The target is vertebrate mitochondrial glutaredoxin-2.

Target sequence: MGNALWTRPPDTAEGEYVRDTVASNCVVIFSKTACPYCTMAKRAFDEIGARYLAVELDRRADGRALQQALALATGARTVPQVFVNGRCIGGGTETQRLSQQGRLAALVAKCRLPDAGTANAEAAGAER

Starting antibody Fv (heavy chain H: and light chain L:, each numbered sequentially; target residues take no prefix): VH: EVKLQQSGAELARPGTSVKLSCKASGYTFTGDSIQWIKQRPGQGLEWIGAVNLDTGYTRFSQKFKGKATLTADKSSSTAYMQLSSLSSEDSAVYFCARQLWSSDFFIDLGMDYWGQGTSVTVSA VL: DIVMTQSQKFMSTSIGDRVSITCKASQNIGNRVAWYQQKPGQSPKLLIYSADTRHTGVPDRFIGSESGTDFTLTISNMQSEDLADYFCQQLITSLLAFGAGTKLELK

All structures and binding effects described here were computed rather than measured.

## Mutant 1: H:Phe106

H:Phe106→Leu was predicted to impair binding. The CDR-H3 phenylalanine had nestled against Trp6, Pro9, Ala73, Thr74 and Phe83, with a main-chain hydrogen bond to Gly86. The mutant could not be placed reliably on the target. Leucine probably lacked the reach and flat face to fill this largely hydrophobic site.

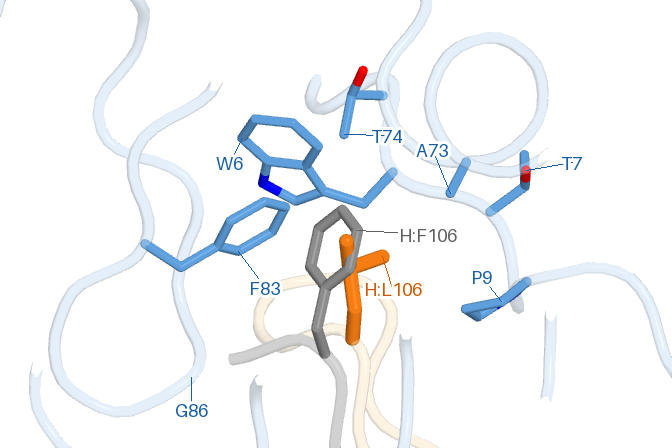
H:Phe106→Leu near Trp6, Pro9 and Phe83, with the old side chain gray, the new one orange and target residues blue. These views use one predicted model apiece and draw its polar contacts as dashes; the discussion ignores those that don't recur across predictions.

## Mutant 2: L:Ile92

L:Ile92→Leu left predicted binding about the same. In CDR-L3, isoleucine had touched Ser24 and Pro114 and made a backbone hydrogen bond to Arg19. Leucine kept only Ser24 and picked up Ala23, while H:Arg59 moved away from the like-charged Arg8. Gains and losses may have cancelled, and isoleucine stayed.

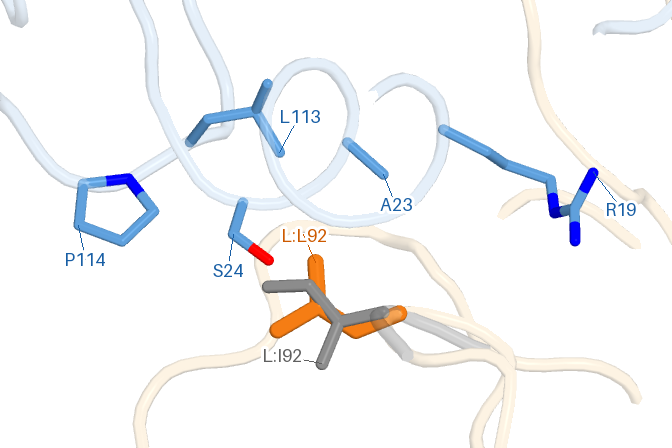
L:Ile92→Leu beside Ala23, Ser24 and Pro114.

## Mutant 3: L:Ser94

With L:Ser94→Arg, the modelled interaction got weaker. This CDR-L3 serine had hydrogen-bonded to Asp20 through both side chain and backbone, and the mutant had no dependable pose. Although arginine might seem a natural partner for aspartate, it was probably too long for such a close fit.

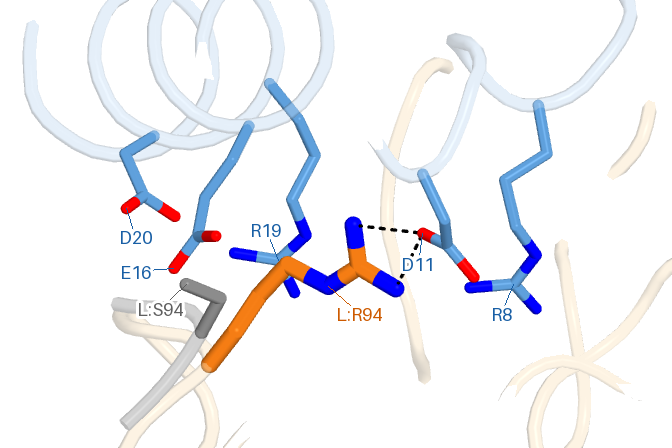
L:Ser94→Arg among Glu16, Arg19 and Asp20.

## Mutant 4: L:Thr93

L:Thr93→Asn was expected to reduce affinity. The threonine had only grazed Arg19 and Asp20, and the mutant's placement was uncertain, so contacts explained little. The β-branched side chain may have helped shape CDR-L3 for its neighbours.

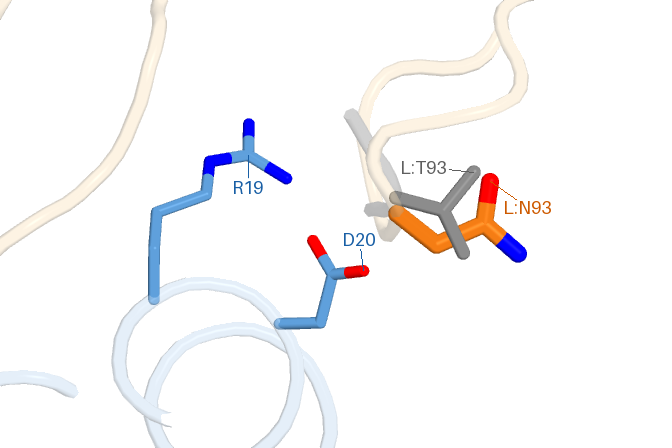
L:Thr93→Asn near Arg19 and Asp20.

## Mutant 5: H:Gln99 and H:Trp101

Predicted binding was weaker for H:Gln99→Gly + H:Trp101→Gln. The glutamine at 99 had scarcely reached Arg19, whereas the tryptophan had lain against Thr7, Arg8 and Pro9. No convincing complex emerged. Losing the aromatic surface or loosening CDR-H3 with glycine could each have contributed, and the pairing did not separate them.

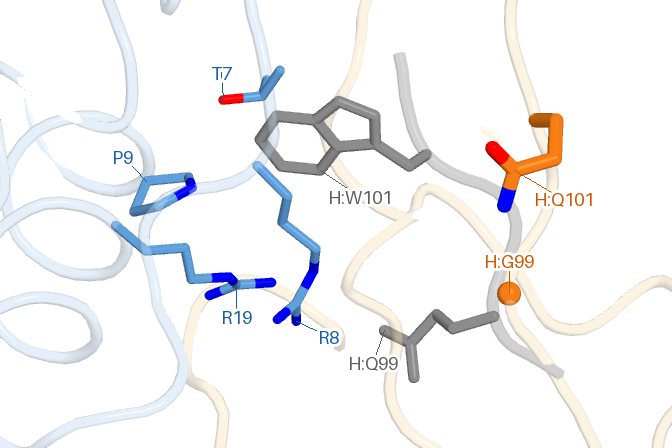
H:Gln99→Gly + H:Trp101→Gln, laid onto the baseline pose, near Thr7, Arg8, Pro9 and Arg19.

## Mutant 6: H:Phe105

H:Phe105→Ser was predicted to improve binding, and this mutant became the baseline. Phenylalanine had rested on Arg87 alone, while serine touched both Gly86 and Arg87. H:Ile107 also reached Gly86, and H:Arg59 drew away from Arg8. The smaller side chain plausibly let CDR-H3 settle closer to the target.

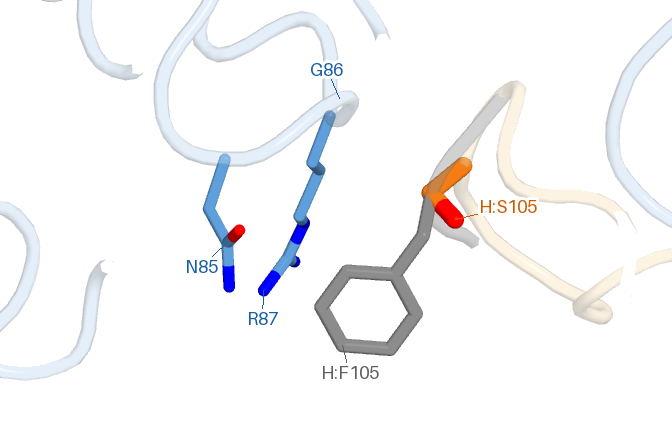
H:Phe105→Ser next to Gly86 and Arg87.

## Mutant 7: H:Thr55

The modelled interaction got much weaker with H:Thr55→Met. The CDR-H2 threonine had made only marginal contact with Asp11, and the mutant could not be positioned with confidence. That slight contact did not explain so large a loss, though methionine may have disturbed the nearby residues that held Asp11.

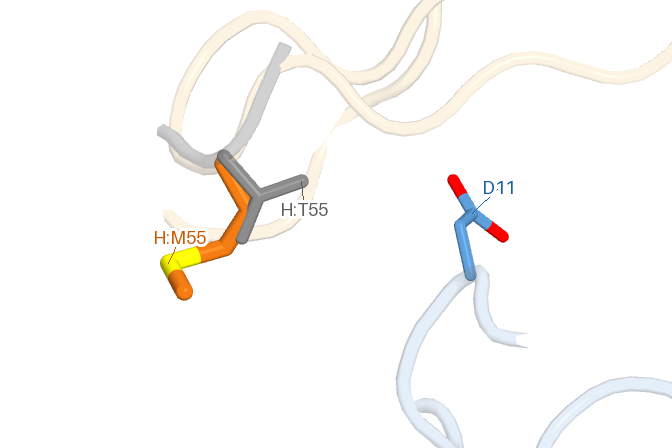
H:Thr55→Met near Asp11.

## Mutant 8: H:Trp101 and L:Ile29

H:Trp101→Tyr + L:Ile29→Val was expected to enhance affinity, and both substitutions were carried forward. Tyrosine kept the tryptophan's packing on Arg8 but gave up Pro9. In CDR-L1, a glancing contact with Pro114 became an equally faint one with Leu113. Elsewhere, H:Tyr57 reached Ala13 and L:Ser94 gained a hydrogen bond to Glu16. A small resettling of the interface may have helped, but neither substitution could be credited alone.

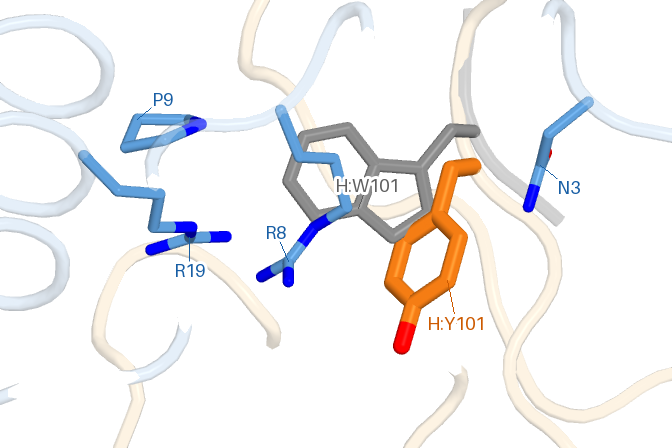
H:Trp101→Tyr beside Arg8, Pro9 and Arg19.

## Mutant 9: H:Asp108

H:Asp108→Asn was predicted to impair binding severely. The CDR-H3 aspartate had formed salt bridges with Arg8 and Arg19 and packed against the latter. The mutant yielded no trustworthy pose. Since asparagine is nearly the same size but neutral, the negative charge was very likely what mattered.

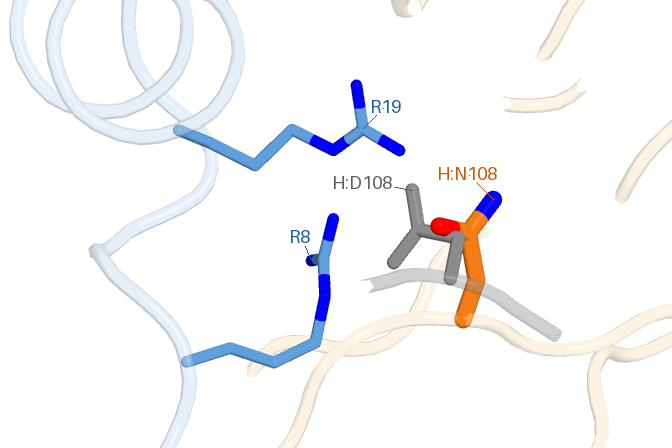
H:Asp108→Asn, laid onto the baseline pose, near Arg8 and Arg19.

## Mutant 10: H:Ile107

Predicted binding was much stronger with H:Ile107→Leu, which became the new baseline. Isoleucine had been packing only on Gly86, whereas leucine spanned Ala23, Gly86 and Leu113. L:Arg32 gained packing on Leu113, and L:Ile92 on Pro114. Branching farther from the backbone apparently suited this nonpolar patch, enough to outweigh losing the H:Arg59 salt bridge to Asp11 and the L:Arg32 hydrogen bond to the Ala23 backbone.

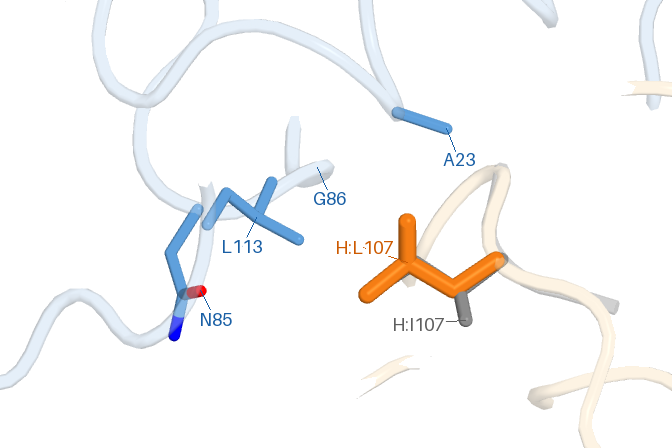
H:Ile107→Leu among Ala23, Gly86 and Leu113.

## Mutant 11: L:Ile92

On this baseline, L:Ile92→Leu was expected to reduce affinity. Both side chains touched Ser24 and Pro114, and the only contact lost was the packing of H:Asp108 on Arg19, which left the cause unclear. The same substitution had been neutral earlier, so its effect seemed to depend on the surrounding residues.

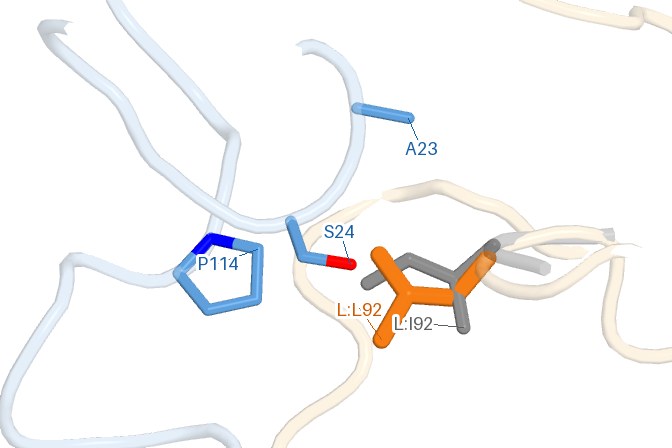
L:Ile92→Leu near Ala23, Ser24 and Pro114.

## Mutant 12: L:Gly30

L:Gly30→Leu made the modelled interaction far weaker. The CDR-L1 glycine had lightly brushed Arg112, Leu113 and Pro114, while leucine packed on Asn25. New hydrogen bonds joined the H:Phe106 backbone to Arg8, and L:Arg32 to Asn85 and the Ala23 backbone. However, H:Leu107 and L:Arg32 both lost Leu113, and L:Asn31 lost its main-chain bond to Arg112. The added bulk probably pushed this target loop away.

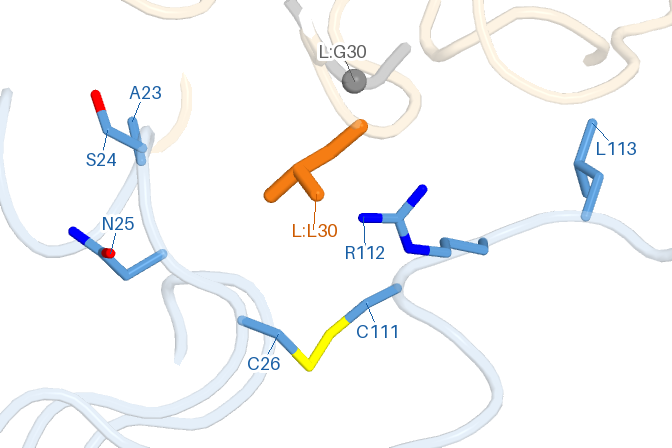
L:Gly30→Leu near Asn25, Arg112 and Leu113.

## Mutant 13: L:Asn31

Predicted binding was essentially unchanged by L:Asn31→Asp, and it was not kept. Aspartate preserved the packing and main-chain hydrogen bond with Arg112 and added a salt bridge. Burying a charge costs hydration, which may have offset the attraction.

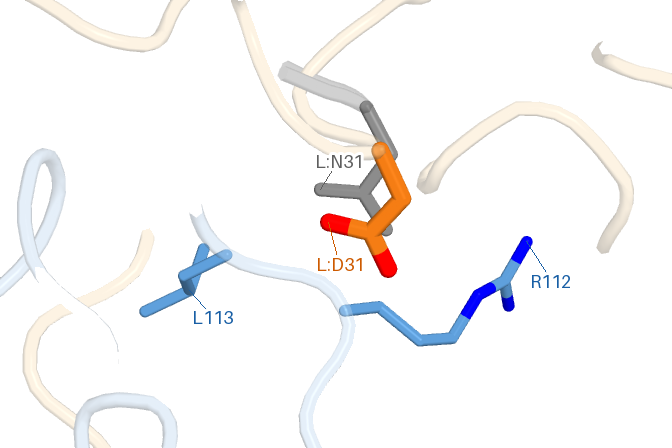
L:Asn31→Asp beside Arg112 and Leu113.

## Mutant 14: L:Ser50

L:Ser50→Gly had no appreciable effect on expected affinity, so serine remained. Both residues sat at the fringe of Arg112, suggesting that this CDR-L2 hydroxyl contributed little.

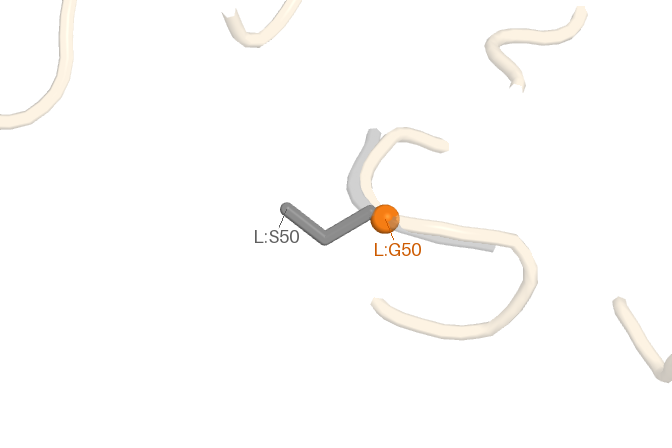
L:Ser50→Gly, with no target residue close enough to be drawn.

## Mutant 15: L:Ser50

With L:Ser50→Ala, the modelled interaction stayed about as strong, and the baseline was retained. Alanine, like serine, hardly reached Arg112. H:Asp108 lost its packing on Arg19 here too, so that loss alone was unlikely to explain mutant 11.

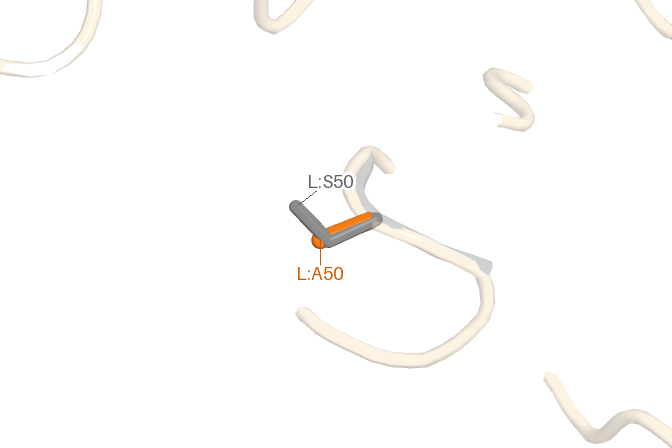
L:Ser50→Ala, with no target residue within drawing range.

## What the predictions favored

The best design was mutant 10, carrying H:Trp101→Tyr + H:Phe105→Ser + H:Ile107→Leu + L:Ile29→Val. Its interface was modelled with confidence, and its predicted binding was much stronger than that of the starting antibody.

Final sequence: VH: EVKLQQSGAELARPGTSVKLSCKASGYTFTGDSIQWIKQRPGQGLEWIGAVNLDTGYTRFSQKFKGKATLTADKSSSTAYMQLSSLSSEDSAVYFCARQLYSSDSFLDLGMDYWGQGTSVTVSA VL: DIVMTQSQKFMSTSIGDRVSITCKASQNVGNRVAWYQQKPGQSPKLLIYSADTRHTGVPDRFIGSESGTDFTLTISNMQSEDLADYFCQQLITSLLAFGAGTKLELK

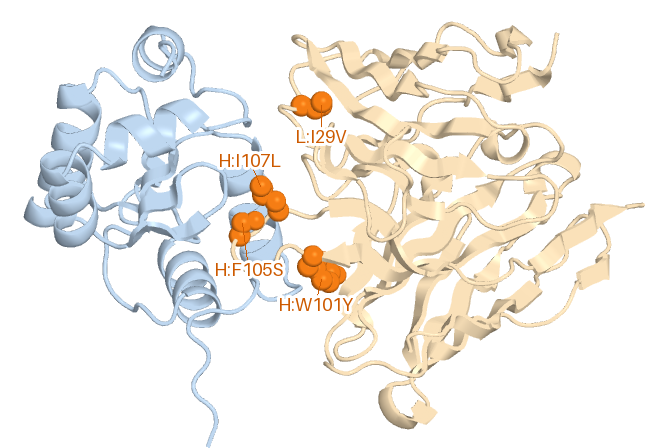
The final complex, with the target pale blue, the binder pale orange and side chains that differ from the start as orange spheres.

The predictions favored an interface centred on CDR-H3: phenylalanine at H:106 against Trp6, Pro9, Val18, Val22, Ala73 and Phe83, leucine at H:107 across Ala23, Gly86 and Leu113, and a negative charge at H:108 for Arg8 and Arg19. Small serine suited H:105. An aromatic ring at H:101 lay against Arg8, though that position was never changed alone.

Around this core, H:Ser33, H:Asn52, H:Tyr57 and L:Ser94 offered hydrogen bonds to the acidic stretch of Asp11, Glu16 and Asp20. The light chain held the Arg112–Pro114 loop, with glycine at L:30 leaving room, L:Asn31 pairing backbone to backbone, L:Ile92 packing on Pro114, and L:Asp52 and framework L:Glu66 forming salt bridges to Arg112.

The models argued against shrinking H:Phe106, neutralizing H:Asp108, putting bulky residues at H:55, L:30 or L:94, or replacing L:Thr93 with asparagine. Additional charge at L:31 and trimming L:50 brought no predicted benefit. A position with little direct contact was not necessarily free to change, and close shape fit appeared to matter more than extra polar bonds.